# An antibody Fv at the acidic surface of acyl carrier protein

The starting design is an antibody Fv that lies across a largely helical, acidic face of acyl carrier protein, with VH supplying most of the contact. All structures here are computer models, and every effect on binding is a prediction drawn from them rather than a measurement.

Target sequence: MSSSIFDKVQNIVANQLGVEKDKVTEDAKFAALGADSLDTVELVMAIEDAFSIDIPDEDAEKIANLSQAIEFIQHAIDKKKD

Starting design: VH: QVQLVQSGAEVKKPGSSVKVSCKASGYKPRRAFISWVRQAPGQGLEYLGIILPLEDKTNYNEKFKGRVTITADKSTSTAYMELSSLRSEDTAVYYCARINLVFIKRRGTNDVWGQGTMVTVSS VL: DVVMTQSPLSLPVTLGQPASISCRSSQSLYDGNGRHKLYWFQQRPGQSPRRLIYKVPNRDSGVPDRFSGSGSGTDFTLKISRVEAEDVGVYYCMQSLKGVFTFGQGTKLEIK

Folding the sequences together gives this model.
């Protein structure tokens, strides 16, 4: 996992949910950090903007923690290199 | 950017219903959540409810006691607000809005409001 | 239900002078990390509302720095350091606790 991707997503989540960055661990679920449905929608959109990627709607619904978000980001970035 | 365009003004009789449309266009309109807010003449803003079109979830202001129904048609990127059992007190400008919770600098997507739809309830 | 109460409801101000608008919520709006689920909107005459402050104290991009939001818990303030003619309008606080939005009554800012 790239530390740059992890750091960027960690910052995005901390900003959205108003939590300290060190509380946003790889396996922490967004709901456990206080996210509601509105927060989750905004998190996905913020990630798409930050990485200039497009997350399909069906995949966006599955993102519930940091590691899931990173997996989709890494996959999307790898696909663009092709 | 997202744009929100609402249906035109309506004149309704007490006891009837009104359905206002709100068509979203621009960046990922189906992903956004849409809030409905009204403003009676000379009065403040009053929240009606919100829909998350992708999740098909709604939350309503309890004040309206089930009189409000908010729906969305994802294929046309259009949200709808229906208010039933209309009273003269429901005379207001009805807005749809995309009110984001935080700022996302890259898109400038803070809040976007429709132009408003005047609904007049009179006998 | 979260009740939002603004004061004053009418605020005449002299050009160039500061203005302060209070908003009180019936429940704590603390969001963590020094922020709160409290928002400020401006509605100029004849226009749709515009957001100024999101999750107090954060100012939106493009909003003049003379606007600032502060407060914690249940008590919040919007300050305008030097009122300009373009600031005339009605100001609303809004809370977003539990995904339900509630507005204060509004404060009408007028130039004396």
């Amino acid at each position: 996992m790239s530390s740059s991707i992890f750091d960027k997503v960690q910052n995005i989540v901390a900003n959205q949910l108003g939590v300290e960055k060190d509380k946003v661990t790889e396996d922490a679920k967004f709901a456990a950090l206080g996210a509601d449905s509105l927060d989750t929608v905004e998190l996905v959109m913020a990630i798409e903007d930050a990485f200039s990627i497009d997350i399909p709607d069906e995949d966006a619904e599955k993102i519930a923690n940091l590691s899931q978000a990173i997996e989709f980001i890494q996959h999307a970035i790898d696909k663009k290199k092709d | 950017q997202v744009q929100l365009v609402q249906s035109g003004a309506e004149v309704k009789k007490p006891g009837s219903s009104v359905k206002v449309s709100c068509k979203a266009s621009g960046y990922k309109p189906r992903r956004a959540f849409i809030s409905w807010v009204r403003q009676a003449p000379g009065q403040g803003l009053e929240y009606l409810g919100i829909i998350l079109p992708l999740e098909d979830k709604t939350n309503y202001n309890e004040k309206f006691k089930g009189r409000v129904t908010i729906t969305a048609d994802k294929s046309t990127s259009t949200a709808y607000m229906e208010l039933s059992s209309l009273r003269s007190e429901d005379t207001a400008v009805y807005y749809c809005a995309r009110i984001n919770l935080v700022f996302i600098k890259r898109r400038g997507t803070n809040d976007v409001w429709g132009q408003g739809t005047m609904v007049t309830v009179s006998s | 239900d979260v009740v939002m109460t603004q004061s004053p409801l009418s605020l005449p101000v002299t050009l160039g002078q500061p203005a302060s608008i209070s908003c009180r919520s019936s429940q704590s709006l603390y969001d963590g990390n020094g922020r709160h689920k409290l928002y400020w909107f401006q509605q100029r005459p004849g226009q749709s509302p515009r957001r100024l402050i999101y999750k107090v104290p954060n100012r939106d991009s493009g909003v003049p720095d003379r606007f600032s939001g502060s407060g914690s818990g249940t008590d919040f303030t919007l300050k305008i350091s030097r009122v300009e003619a373009e600031d005339v309008g009605v100001y609303y606080c809004m809370q977003s606790l539990k995904g339900v939005f509630t507005f204060g009554q509004g404060t009408k800012l007028e130039i004396k």

Numbering is sequential along each chain. Binder residues are marked VH or VL, and unmarked residues belong to the target.

In CDR-H1, VH K28, VH R30 and VH R31 face an acidic patch formed by E48, D54 and D57. VH F33, VH I50, VH L52, VH L101 and VL F101 gather around L38. CDR-H3 follows the helix from there to D49, while CDR-L1 meets the target near N15 and G18. Each trial modifies the baseline, meaning the best design so far.

## CDR-L1 and the basic residues of VH

Trial 1 combines VH I104->V / VL G32->S / VL R35->N / VL K55->N. Originally, VH I104 rests against A46 and D49, VL G32 grazes G18, and VL R35 and VL K55 hydrogen-bond to N15 and the Q16 backbone, respectively. The result is a predicted loss, and the variant cannot be placed reliably. The shortened side chains may fall short of their partners, though no single mutation can be blamed.

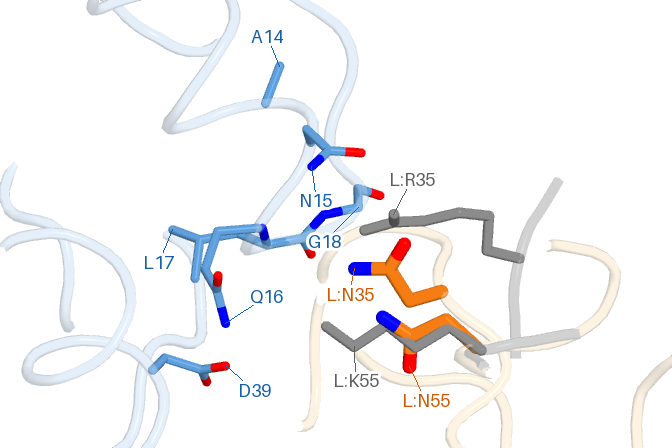
VL R35->N / VL K55->N near N15 and Q16, with the variant laid onto the earlier pose, old side chains gray, new ones orange and target residues blue. The close-ups each come from a single predicted structure, whose polar contacts are dashed; the text follows the consensus of the predictions, so the two can differ.

Trial 2, VH R30->S, replaces a salt-bridge partner of D57. A large gain is predicted, and this becomes the baseline. The serine hydrogen-bonds to D57, VH K28 now reaches D57 and the I55 backbone, and VH L54 meets V41. A small polar residue probably relieves crowding among the positive side chains.

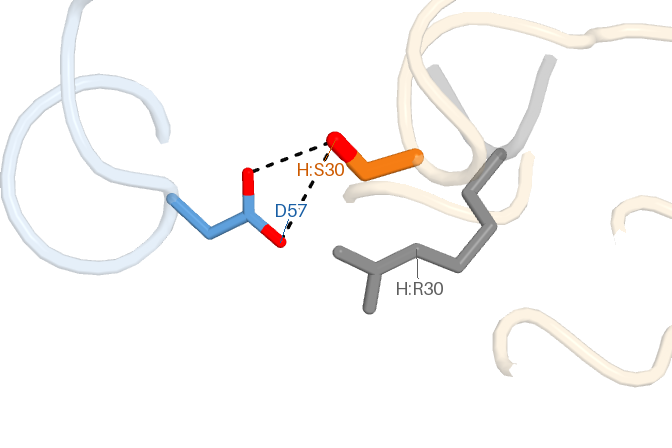
VH R30->S beside D57.

In trial 3, VL D31->I alters a residue in faint contact with L17 and G18. It brings a large predicted loss. Isoleucine only brushes G18, while across the interface VH K28 loses its bridge to D57 and VH L54 leaves D57 and E61. The local contacts do not explain so large an effect.

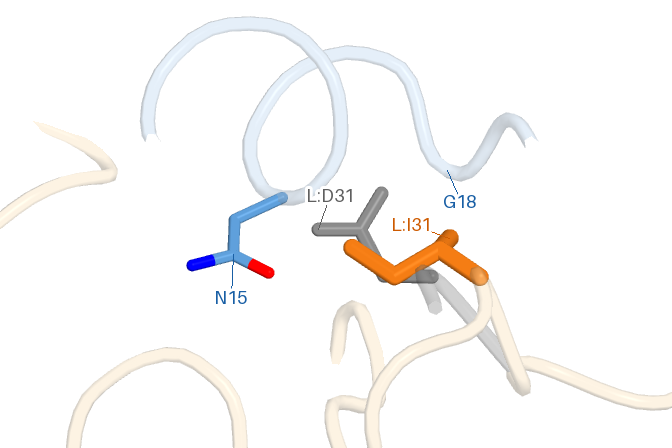
VL D31->I near N15 and G18, with the old binder laid onto the new pose.

Trial 4 makes VH K105->P, where the lysine lies at the fringe of D49. Predicted binding is essentially unchanged, and the baseline keeps lysine. Proline makes no lasting contact, suggesting that this side chain contributes little.

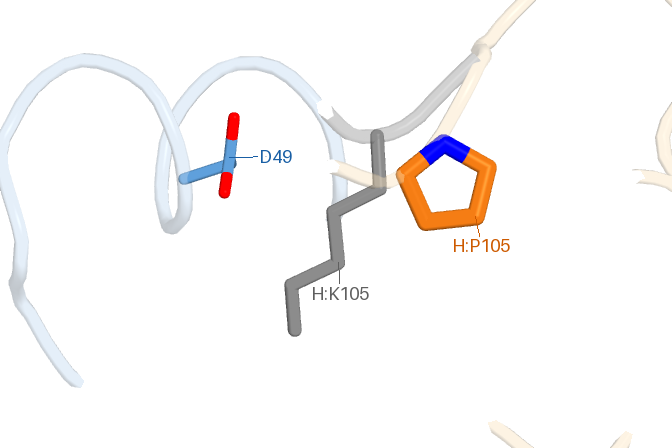
VH K105->P near D49.

Trial 5 introduces VH R31->H. The arginine lies against M45, forms salt bridges with E48 and D57, and hydrogen-bonds to the I55 backbone. The predicted loss is large, with no dependable binding geometry. Histidine, shorter and mostly neutral, probably cannot span these partners.

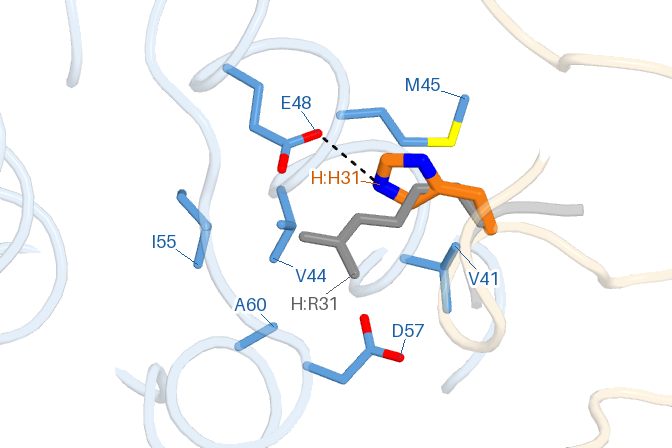
VH R31->H among M45, E48, I55 and D57.

## Around E42 and M45

Trial 6 applies VH Y27->W / VH V102->W / VL G32->A / VL R35->P. In the baseline, VH Y27 touches M45, VH V102 meets Q16 and bonds through its backbone to E42, VL G32 skims G18, and VL R35 bonds to the N15 backbone. A large predicted loss follows. VH W27 and VL P35 lose steady contact, while VH W102 moves to N15 and keeps the E42 bond. The vacated contacts may matter, as may proline's constraint on the loop.

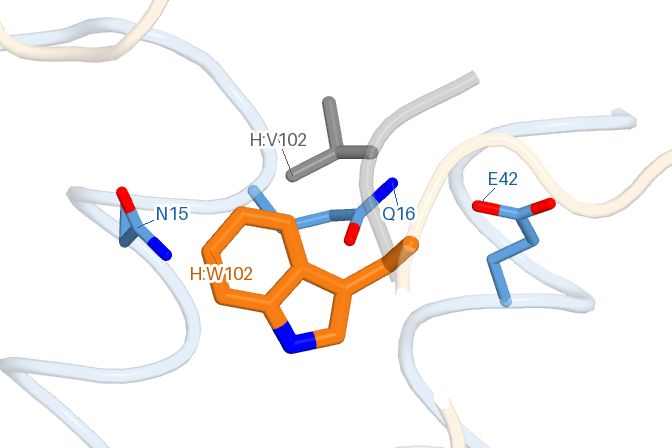
VH V102->W near N15, Q16 and E42.

Trial 7, VH R98->L, changes a residue touching M45 from the base of CDR-H3. The model predicts a large loss and finds no convincing placement. Leucine could suit methionine, so the arginine's charge, reach or support of the loop may be what counts.

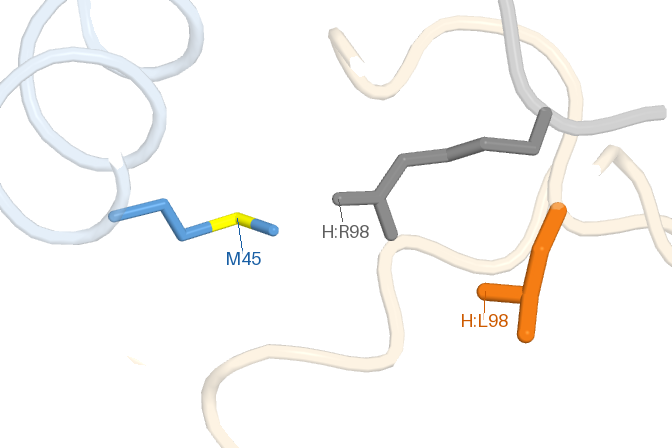
VH R98->L beside M45.

Trial 8 joins VH K28->Y / VH L101->N / VL G32->L. The lysine engages D54, D57 and the I55 backbone, the leucine contacts L38 and E42, and the glycine grazes G18. Together they give a large predicted loss and an uncertain pose. Removing both a positive charge and nonpolar cover for L38 is a plausible cause.

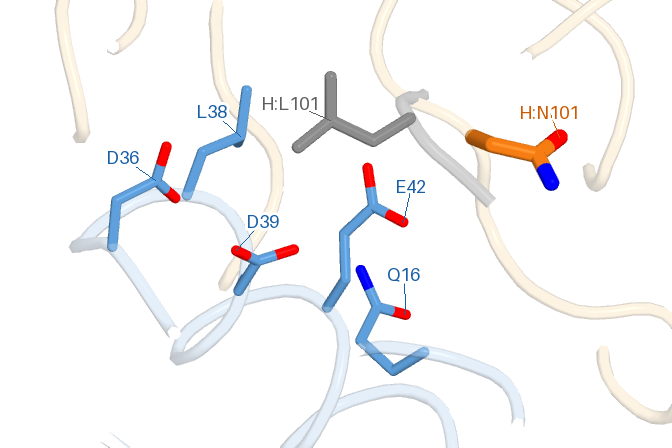
VH L101->N near L38, D39 and E42, with the variant laid onto the earlier pose.

Trial 9 makes VH R31->Q at the arginine linking M45, E48, I55 and D57. The outcome is a large predicted loss. Glutamine touches V41 and M45 and hydrogen-bonds to E48, but forms no salt bridges, and VH K28 also loses its bridge to D57. Neutral hydrogen bonding appears insufficient here.

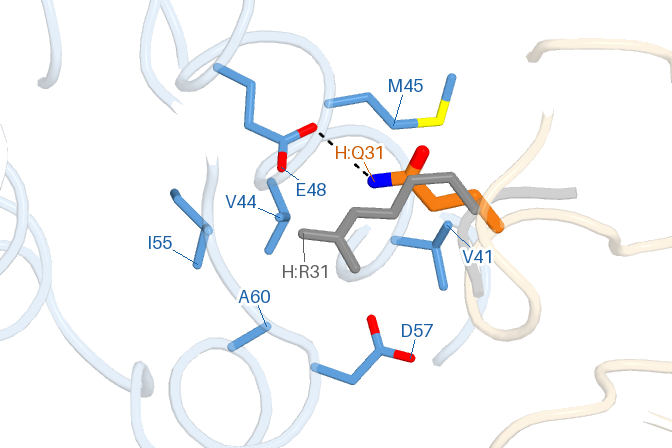
VH R31->Q among V41, M45, E48 and D57.

## CDR-H2 and the flanks of the site

Trial 10 tests VH E55->Y / VH R107->Y / VL H36->L. Of the original residues, only the glutamate has a steady contact, hydrogen-bonding to S37. The set yields a predicted gain, and all three mutations enter the baseline. VH Y55 spreads over S37, T40, V41 and E61, VH Y107 reaches M45, and VL L36 stays clear of the target. Added aromatic contact and the removal of a negative charge near E61 may both help, though their shares cannot be separated.

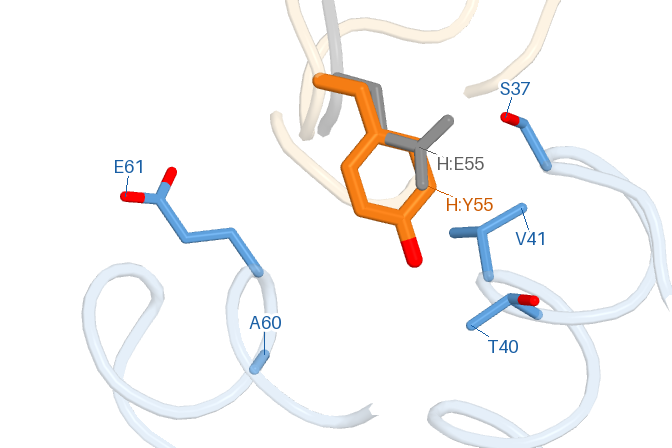
VH E55->Y near S37, T40, V41 and E61.

Trial 11 combines VH R31->S / VH Y55->H / VH R106->Y / VL K55->N. Beforehand, VH R31 bridges E48 and D57, VH Y55 covers the surface just described, and VH R106 and VL K55 pair with D49 and D39, respectively. A large loss is predicted, and the pose is unresolved. Removing three positive partners of target carboxylates probably contributes.

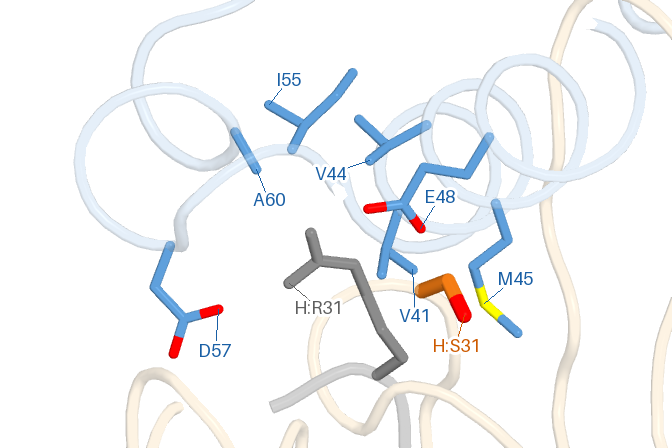
VH R31->S near E48 and D57, with the variant laid onto the earlier pose.

In trial 12, VL N33->R replaces an asparagine that touches V19 and bonds to the backbone of target L33. The prediction stays level, so the baseline stands. Arginine contacts V19 and L33 and bonds to the A32 backbone, while VH V102 loses its bond to E42. These changes appear to balance.

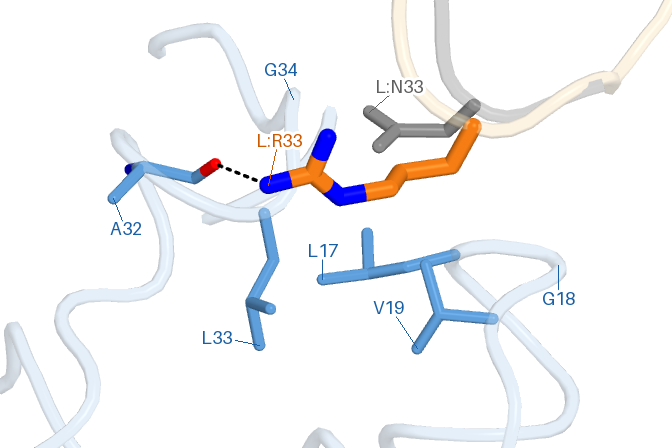
VL N33->R near target V19, A32 and L33.

Trial 13 introduces VH K28->R / VH R31->N / VH N100->S. The first two positions hold the acidic patch around D57, and the third lightly contacts E42. This produces a large predicted loss. VH R28 bridges E48 and D57 and VH S100 bonds to E42, but VH N31 merely brushes M45. A nearby arginine apparently cannot stand in for VH R31.

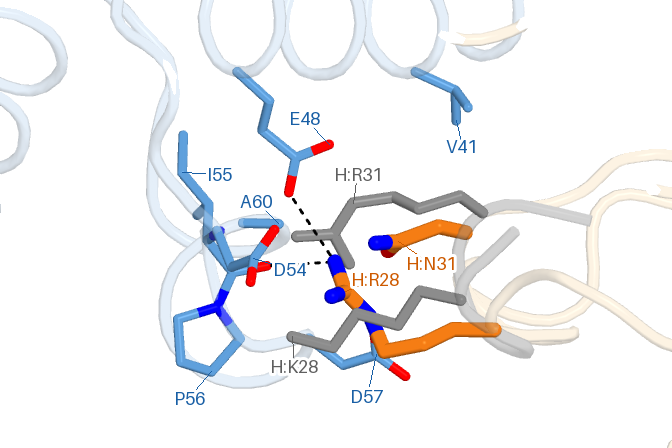
VH K28->R / VH R31->N near E48, D54 and D57.

Trial 14, VH V102->D, changes a residue that touches Q16 and E42 and bonds to the latter through its backbone. Predicted binding hardly moves, and valine is retained. Aspartate preserves the Q16 contact and the backbone bond, which may explain why its charge is tolerated.

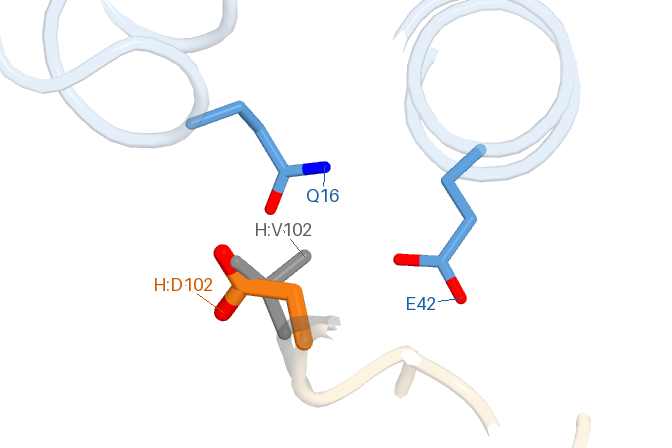
VH V102->D beside Q16 and E42.

Trial 15 applies VH K28->R / VH R31->Y / VL N33->R. The original VH pair bridges E48, D54 and D57, while VL N33 meets V19 and L33. The predicted loss is large. VH Y31 lies against M45 and E48, VH R28 bridges E48, and VL R33 touches V19. Neither VH position now pairs with D57, a likely cost.

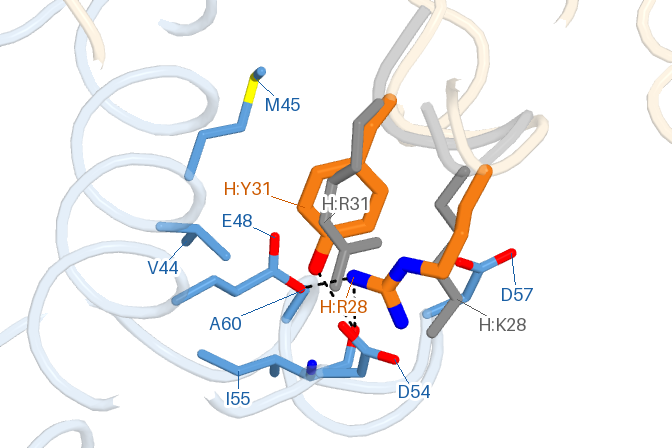
VH K28->R / VH R31->Y near M45, E48 and D57.

## CDR-H3 and the surroundings of L38

Trial 16 makes VH L52->V / VH L101->R / VH K105->P / VL N33->R. Both leucines touch L38, with VH L52 also meeting S37 and VH L101 meeting E42; VH K105 grazes D49, and VL N33 contacts V19 and L33. A gain is predicted, and all four mutations are carried forward. VH R101 bridges D36 and D39 while keeping the L38 contact and the backbone bond to E42. VH V52 touches S37 and V41, and VL R33 lies along A14, N15, G18 and V19. Because VH K105->P and VL N33->R were each neutral earlier, the new salt bridges are an attractive explanation, but no variant isolates them.

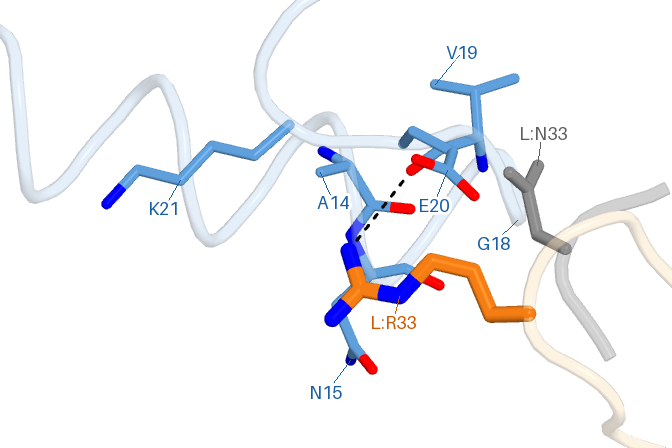
VL N33->R near A14, N15, G18 and V19, with the old binder laid onto the new pose.

Trial 17 tests VH N100->I / VH I104->Y / VH R106->N / VL F101->Y. In the baseline, VH N100 skims E42, VH I104 covers M45, A46 and D49, VH R106 bridges D49 and D54, and VL F101 rests on L38. The combination gives a predicted loss. VH I100 and VH Y104 keep their predecessors' partners, but VH N106 trades its salt bridges for hydrogen bonds to D49, VL Y101 hardly reaches L38, and VH R101 loses D36. Reduced charge pairing may be responsible.

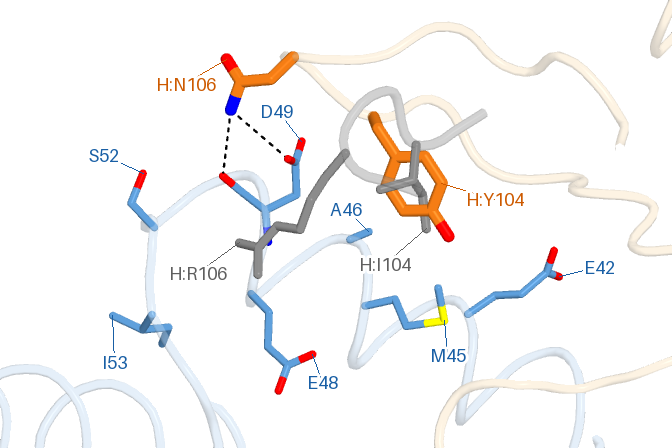
VH I104->Y / VH R106->N near M45, A46, E48 and D49.

Trial 18 joins VH V102->Q / VL N58->E / VL G99->Y. The valine contacts Q16 and E42, the asparagine has no regular partner, and the glycine just reaches D36. A large predicted loss results. VH Q102 hydrogen-bonds to Q16 but loses E42, VL Y99 meets L38, and VL E58 remains unengaged. VH K28 also switches from D57 to E48, so the added bulk may shift the whole pose.

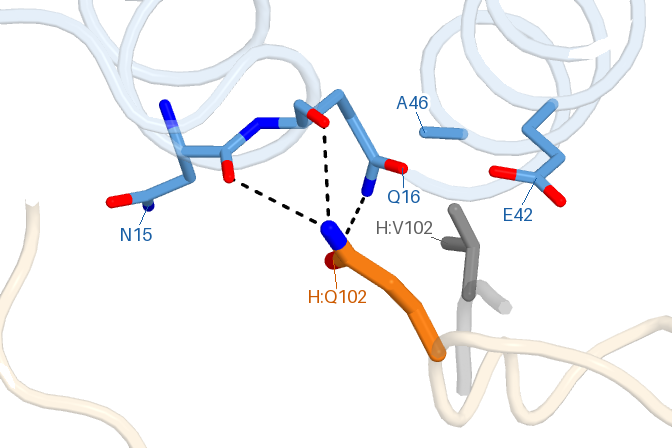
VH V102->Q near Q16 and E42.

## What the target wants from a binder

The best design is that of trial 16, a large predicted gain over the start, with a confidently modelled interface. It carries VH R30->S / VH L52->V / VH E55->Y / VH L101->R / VH K105->P / VH R107->Y / VL N33->R / VL H36->L.

Final design: VH: QVQLVQSGAEVKKPGSSVKVSCKASGYKPSRAFISWVRQAPGQGLEYLGIIVPLYDKTNYNEKFKGRVTITADKSTSTAYMELSSLRSEDTAVYYCARINRVFIPRYGTNDVWGQGTMVTVSS VL: DVVMTQSPLSLPVTLGQPASISCRSSQSLYDGRGRLKLYWFQQRPGQSPRRLIYKVPNRDSGVPDRFSGSGSGTDFTLKISRVEAEDVGVYYCMQSLKGVFTFGQGTKLEIK

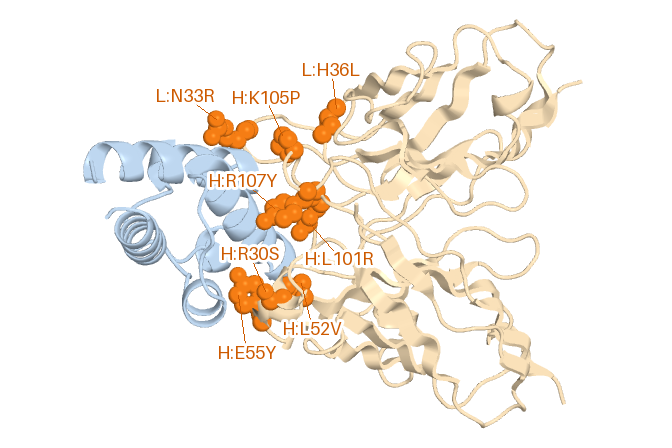
The final complex, with the target pale blue, the binder pale orange and side chains that differ from the start shown as orange spheres.

The predictions favor long, positive side chains placed where they reach particular carboxylates. VH R31 is the clearest case, since every variant replacing it suffers a large predicted loss. VH K28, VH R101 and VH R106 extend the pattern, although their evidence comes from combined mutations. More charge is not always better: serine is preferred to arginine at VH 30, and lysine is dispensable at VH 105.

Between the acidic patches, the favored design covers L38, V41 and M45 with nonpolar and aromatic residues, including VH F33, VH Y55, VH I104, VH Y107 and VL F101. VH 102 accepts compact valine or aspartate, whereas larger residues there appear only in combinations with predicted losses. The predictions argue against stripping away the salt bridges, and against hydrophobic replacements for VH R98 or VL D31, which seem to matter more than their modest contacts suggest.